# Tuning a minibinder against a Sphingomonas heme-binding protein

The target is a heme-binding protein from Sphingomonas, or possibly one domain of it.

Target sequence: MPLPSCAGSRSKPKQGSIRYDRFGRHDVTLTLAEAQAMAAAVQDAATTRALQPLAIVVLDAGSHDLVVLRSERAGFYRVEIARAKATSCLGMGLDGAELADRAKAAPAFYAALAATMSGGMLPMPGGVLLRDATGMVVGAVGVSGDTGANDDLAIRDGLTAVRQTS

The starting design is a 66-residue minibinder: SALDLRGMRIRSLEALLRALEAAAVQYQAEYEENGNISPEAYRGVMDKIERSIEEVRRALRRRRRQ

A model of the two together, with the target as the first chain:
Amino acid sequence: MPLPSCAGSRSKPKQGSIRYDRFGRHDVTLTLAEAQAMAAAVQDAATTRALQPLAIVVLDAGSHDLVVLRSERAGFYRVEIARAKATSCLGMGLDGAELADRAKAAPAFYAALAATMSGGMLPMPGGVLLRDATGMVVGAVGVSGDTGANDDLAIRDGLTAVRQTS
Amino acid sequence: SALDLRGMRIRSLEALLRALEAAAVQYQAEYEENGNISPEAYRGVMDKIERSIEEVRRALRRRRRQ
Repeated sequence: MPLPSCAGSRSKPKQGSIRYDRFGRHDVTLTLAEAQAMAAAVQDAATTRALQPLAIVVLDAGSHDLVVLRSERAGFYRVEIARAKATSCLGMGLDGAELADRAKAAPAFYAALAATMSGGMLPMPGGVLLRDATGMVVGAVGVSGDTGANDDLAIRDGLTAVRQTS
Repeated sequence: SALDLRGMRIRSLEALLRALEAAAVQYQAEYEENGNISPEAYRGVMDKIERSIEEVRRALRRRRRQ
């Protein structure tokens, strides 16, 4: 009885799917369903915390929009800010809270980056890298609408909720 | 991304150029130290820095000819 010649390599932790690339390339991706679940969990956390109306953006590892949500009372610029927070995390490989600390320590570097990035560098709390079970970055989520600290807490609560249902 | 260089004096353009060149060096070091920056993200960010450097260099060449 021959063994399958294309051995599966599960790189994404969710049950029911095998992700592999016969040429050894990473094929772990953040799916639309996972991005929707993350966005919903963040919105639920925001409601529980009675936060101001939010925008929530979930990006894949290539910085493409998977989900964009805006509460109808969130300001018109909040989606752009949320996306910039998430993009900044992907570009620097750091969560927004860490970026904020680093920007205080190296303001000239982050100002130079911001000048080149057309709104894609915003080193603030409220952006968080999304990782698979192996720790590999598969995307980012960004949130805007309340304080940066509260935006970040909504993400943290959302991550906890998503992990508990996995 | 397009920098708006209109109205900048030569000394301001020179300072901006030095800042951008330093940022390229520092971002390269961040990439080398940080395993969470993908090669695609690195190339995307570095391409923007490099384009900005060239835009400022071109503006300086023009102003120095005037």

The site includes a largely nonpolar helical surface of the target (F109, A112, L113, A115 and T116) and the adjoining M117. Nearby, G91, M92 and G93 offer backbone hydrogen bonds, while R102 and R131 supply positive charge. The binder meets this site with two helices and the loop between them.

Residues numbered 90 and above are always the target's, and lower numbers are the binder's unless stated otherwise. All structures and binding effects here come from computation, not measurement.

## 1. Positions 30 and 48

With E to P at position 30 and K to H at position 48, we'd expect much weaker binding than the starting design's. E30 forms a salt bridge with R102 and touches M92, while K48 lies against M117. The variant cannot be placed reliably on the target. Proline removes the charge and may distort the first helix, though either mutation could contribute. The starting sequence remains the working design.

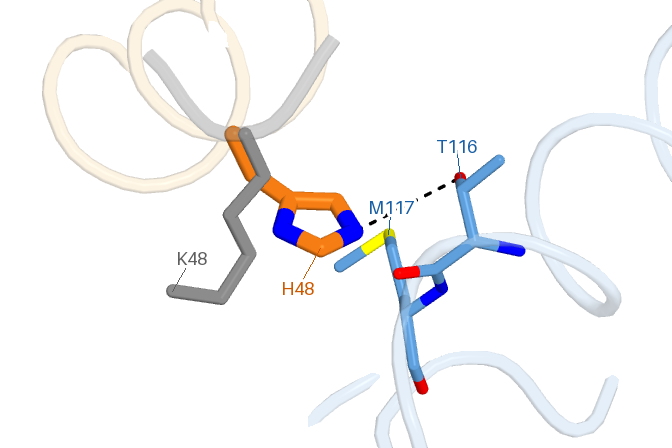
K to H at position 48 beside target T116 and M117, with the old side chain gray, the new one orange and target residues blue. Only one of the repeated predictions is pictured each time, with dashes for its possible hydrogen bonds; some don't hold up in repeat predictions, and the text doesn't count them.

## 2. Positions 23 and 34

Changing A to V at position 23 and N to S at position 34 sharply lowers predicted affinity. V23 keeps alanine's contact with F109 and adds L113. However, N34 hydrogen-bonds to the backbone of M92 and G93, whereas the shorter serine only grazes G93. Y27 also loses F109, and E30 loses its packing against M92. These losses plausibly outweigh the added contact.

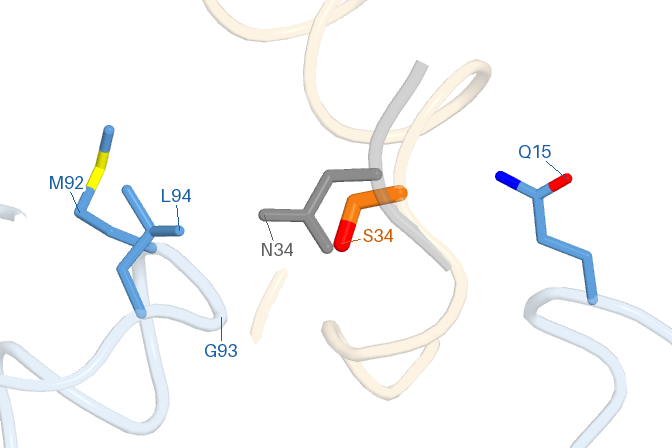
N to S at position 34, with target Q15, M92, G93 and L94.

## 3. Positions 3 and 52

For L to F at position 3 and S to Q at position 52, the computed change in binding is a large decrease. Both larger side chains keep their partners, A115 for position 3 and T116 for position 52. The binder shifts on the target, but the contacts don't explain the loss.

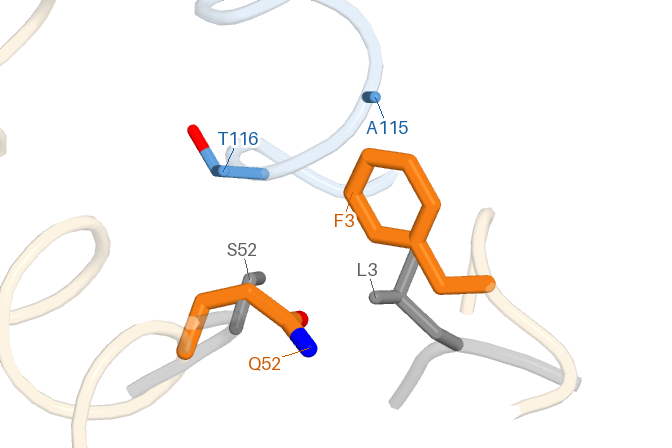
L to F at position 3 and S to Q at position 52, with target A115 and T116.

## 4. Positions 2 and 34

Next come A to S at position 2 and N to A at position 34, and the result is a looser predicted binder than the working design. A2 only brushes S118, while S2 rests against it and hydrogen-bonds to the backbone of A115 and T116. Meanwhile, A34 gives up asparagine's backbone bonds, N36 loses R131 and V137, and E30 loses M92. New bonds near the binder's tip apparently cannot make up for a loosened central loop.

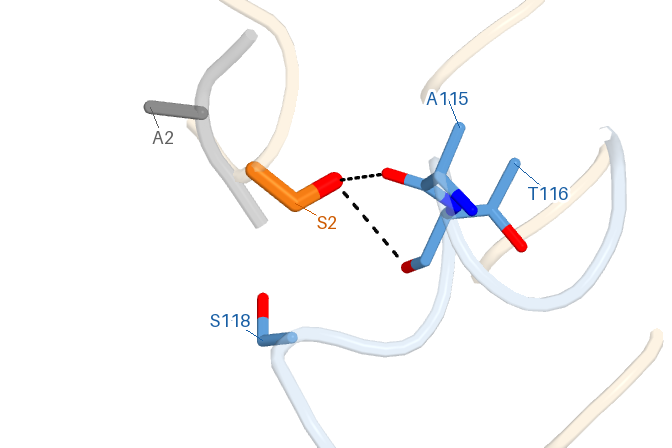
A to S at position 2, with target A115, T116 and S118.

## 5. Positions 27 and 49

With Y to W at position 27 and I to L at position 49, we'd expect far weaker binding. Y27 contacts M92 and F109 and hydrogen-bonds to the G91 backbone, while I49 meets L113. No dependable arrangement emerges for the variant. Tryptophan may be too bulky for tyrosine's place, or leucine's different branching may fit poorly.

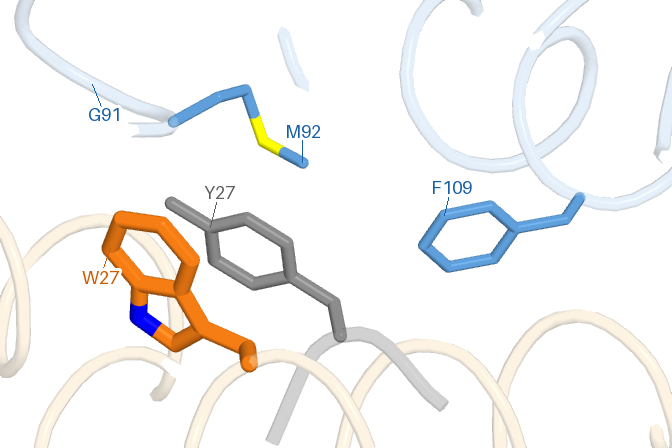
Y to W at position 27, with target G91, M92 and F109.

## 6. Positions 26 and 45

Changing Q to F at position 26 and V to L at position 45 greatly reduces modelled affinity. Q26 lies against F109 and V45 against M117, so larger nonpolar side chains seem a reasonable chemical match. Crowding is one possible problem, but the variant's placement is too uncertain to tell.

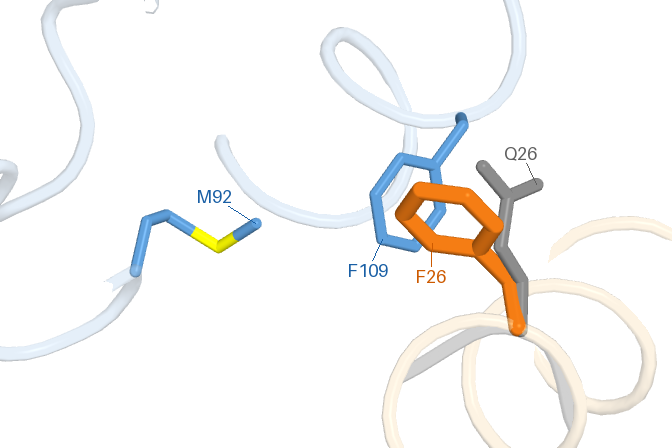
Q to F at position 26, laid onto the earlier design's pose, with target M92 and F109.

## 7. Positions 3 and 30

For L to Y at position 3 and E to Y at position 30, the prediction is a large drop in binding. Y3 still touches A115. Y30 keeps M92 and hydrogen-bonds to its backbone, but gives up the R102 salt bridge. Elsewhere, A2, N36 and I37 gain contacts, while A23 loses F109 and N34 loses G93. As in design 1, removing E30's charge may be costly, though neither design isolates it.

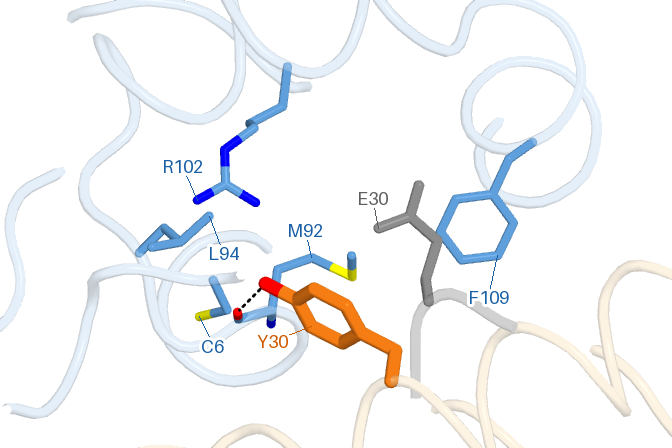
E to Y at position 30, with target M92, L94, R102 and F109.

## 8. Positions 26 and 40

Here the mutations are Q to R at position 26 and E to F at position 40, and the result is a tighter predicted binder. R26 lies against F109 as glutamine does, a role that suits arginine's long chain and flat, charged tip. Position 40, early in the second helix, has no consistent target contact before or after. The contacts therefore leave the gain unexplained. Both mutations are carried into the working design.

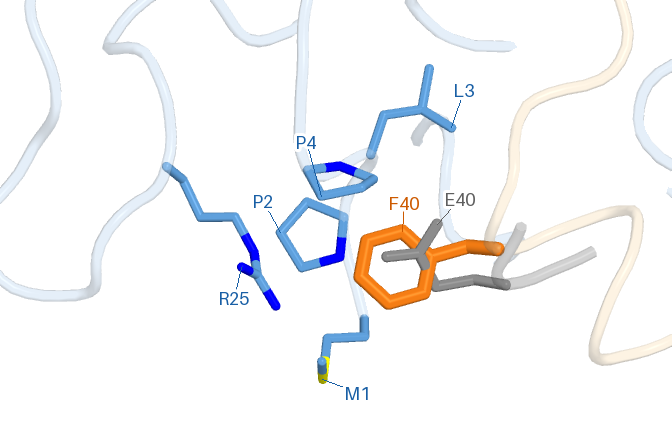
E to F at position 40, with target M1, P2, L3, P4 and R25.

## 9. Positions 23 and 34

With A to Y at position 23 and N to S at position 34, we'd expect much weaker binding than the new working design's. The variant has no trustworthy modelled complex. Tyrosine may crowd the spot where the small A23 meets F109, and serine may again fall short of N34's backbone partners, M92 and G93.

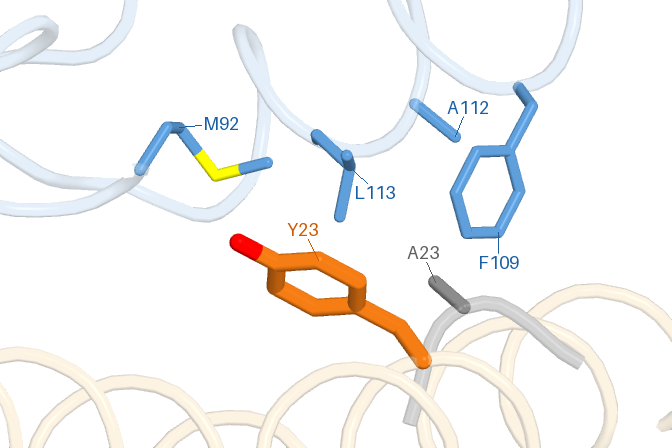
A to Y at position 23, with target M92, F109, A112 and L113.

## 10. Positions 19 and 38

Changing A to D at position 19 and S to G at position 38 cuts predicted affinity steeply. A19 only skims A112, S38 has no regular target partner, and the variant's position is unresolved. Aspartate could put a charge beside a nonpolar surface, and glycine could make the loop too flexible, but the contacts establish neither explanation.

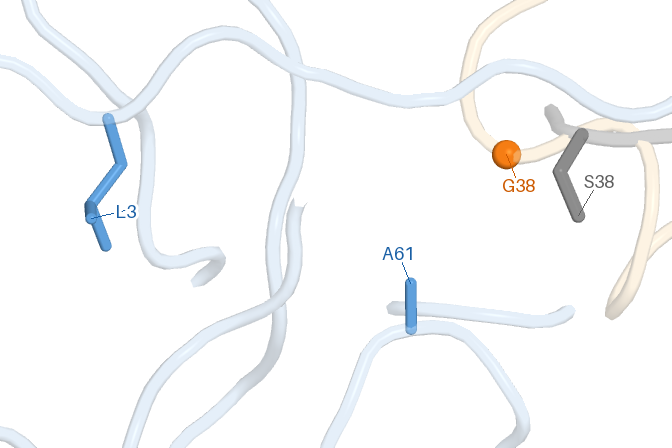
S to G at position 38, with target L3 and A61.

## 11. Positions 20 and 36

For L to F at position 20 and N to D at position 36, the computed change in binding is an increase. On the first helix, L20 hardly reaches A112 and T116, whereas F20's broad ring covers both and A115 too. In the loop, D36 keeps G93 and V137 and turns a hydrogen bond with R131 into a salt bridge, adding charge with almost no change in shape.

The binder also shifts, bringing E30 against F109 and taking L3 off A115. Either mutation could drive the gain, and both join the working design.

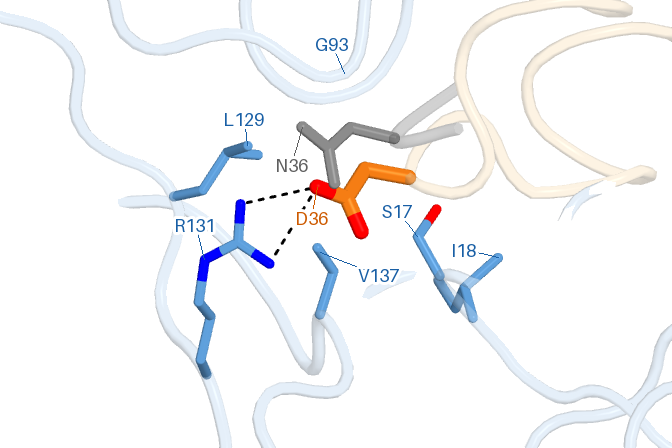
N to D at position 36, with target G93, R131 and V137.

## 12. Positions 20 and 36

Now we evaluate F to W at position 20 and D to M at position 36, and the result is a far looser predicted binder. The binder moves, although W20 retains A112, A115 and T116. M36 touches G93 but loses V137 and the R131 salt bridge. The missing charge pair is a likely cause, with tryptophan's bulk a possible contributor.

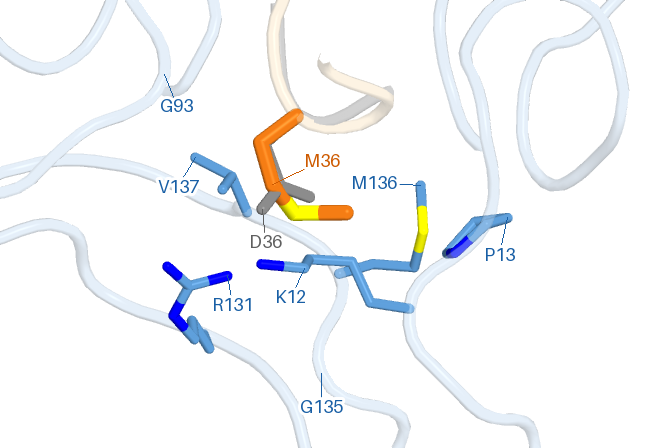
D to M at position 36, with target G93, R131 and V137.

## 13. Positions 2 and 37

With A to S at position 2 and I to W at position 37, we'd expect weaker binding. S2 makes fuller contact with S118, and W37 spreads across G91, M92 and G93, where isoleucine meets only M92. The binder repositions, bringing S38 and F40 to target A61. However, E30 loses M92 and R102, and N34 loses its bond to M92. The larger ring may gain surface at the expense of more useful polar contacts.

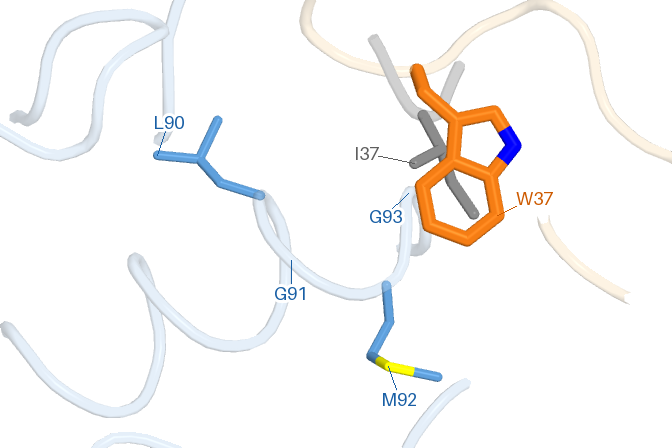
I to W at position 37, with target L90, G91, M92 and G93.

## 14. Positions 26 and 36

Changing R to Y at position 26 and D to E at position 36 greatly decreases expected affinity, leaving no reliable picture of the complex. Glutamate keeps D36's charge, but its extra length may misalign the R131 salt bridge. Tyrosine may also fit worse than R26 beside F109, echoing the aromatic substitution in design 6.

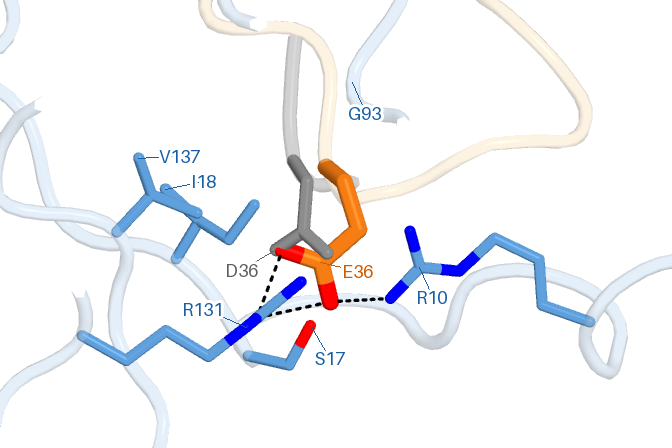
D to E at position 36, with target G93, R131 and V137.

## 15. Positions 27 and 40

For Y to F at position 27 and F to L at position 40, the predicted effect is a large loss of binding. Phenylalanine lacks the hydroxyl that probably bonds Y27 to the G91 backbone. F40 now rests against target G24 in the working design, and leucine may cover that spot less well. With the variant's placement uncertain, both explanations are tentative.

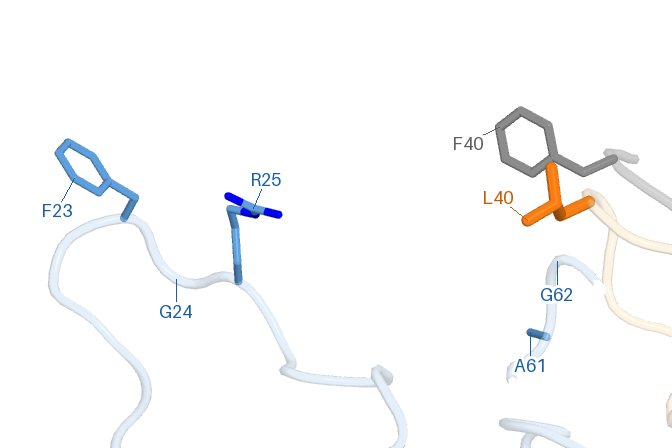
F to L at position 40, with target F23, G24, R25, A61 and G62.

## 16. Positions 20 and 32

This design pairs F to Y at position 20 with E to Y at position 32, and it is a much looser predicted binder. Y20 keeps A112 but loses A115 and T116, perhaps because its hydroxyl suits that patch poorly. E32's backbone hydrogen bond to target Q15 gives way to a glancing contact between Y32 and target K12. The binder shifts, and E30 loses F109.

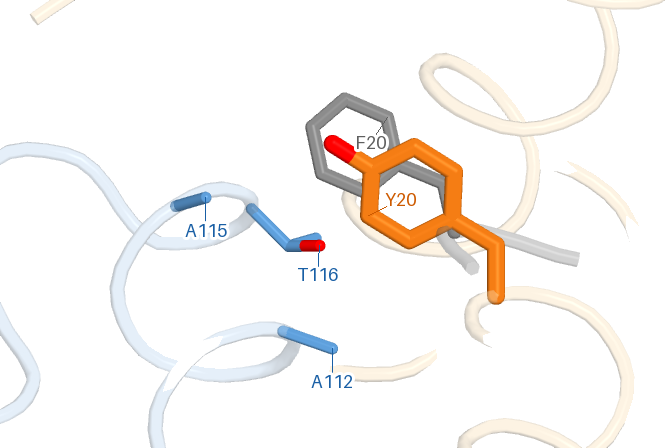
F to Y at position 20, with target A112, A115 and T116.

## 17. Positions 23 and 40

With A to T at position 23 and F to M at position 40, we'd expect weaker binding. T23 keeps F109 and adds L113, while position 40 trades target G24 for target G62. The binder settles differently, separating E30 from F109. As with valine in design 2, a branched residue at 23 may nudge its helix out of place, though the second mutation could also be responsible.

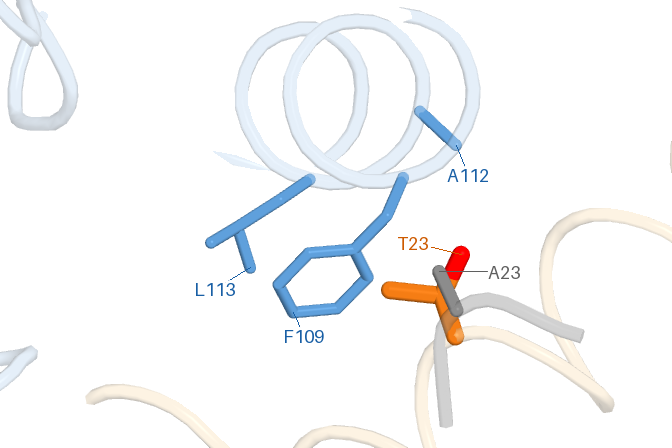
A to T at position 23, with target F109, A112 and L113.

## What this target wants from a binder

The best overall is design 11, predicted to bind far more strongly than the start. It carries L to F at position 20, Q to R at position 26, N to D at position 36 and E to F at position 40.

Final sequence: SALDLRGMRIRSLEALLRAFEAAAVRYQAEYEENGDISPFAYRGVMDKIERSIEEVRRALRRRRRQ

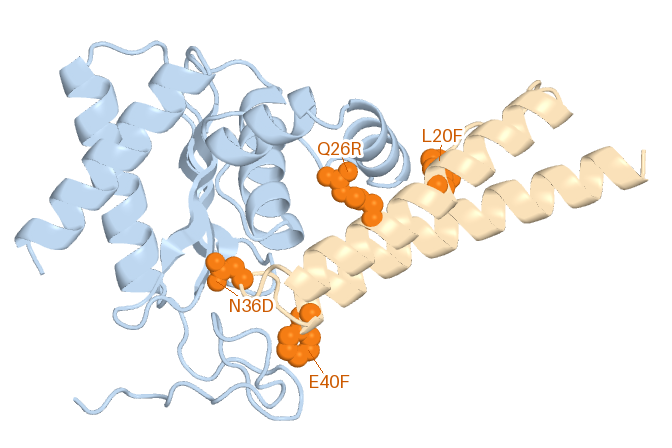
The final complex, with the target pale blue, the binder pale orange and side chains that differ from the start as orange spheres.

Because the mutations come in pairs, preferences at single positions are inferences. On the first helix, the predictions favor phenylalanine at 20 over A112, A115 and T116, with a small alanine at 23 and arginine at 26 beside F109. They also favor tyrosine at 27 to reach the G91 backbone and glutamate at 30 to pair with R102.

In the loop, they favor precise polar contacts: asparagine at 34 for the M92 and G93 backbone, and aspartate at 36 for R131, with isoleucine at 37 against M92. On the second helix, the favored design sets F40 against target G24, V45 and K48 against M117, I49 against L113 and S52 against T116.

The predictions argue against removing either salt bridge, shortening residue 34, lengthening residue 36, putting proline in the first helix, or adding bulk at 23 and 37. Above all, they disfavor extra contacts that come at the cost of the hydrogen bonds and charge pairs around the target's G91 to G93.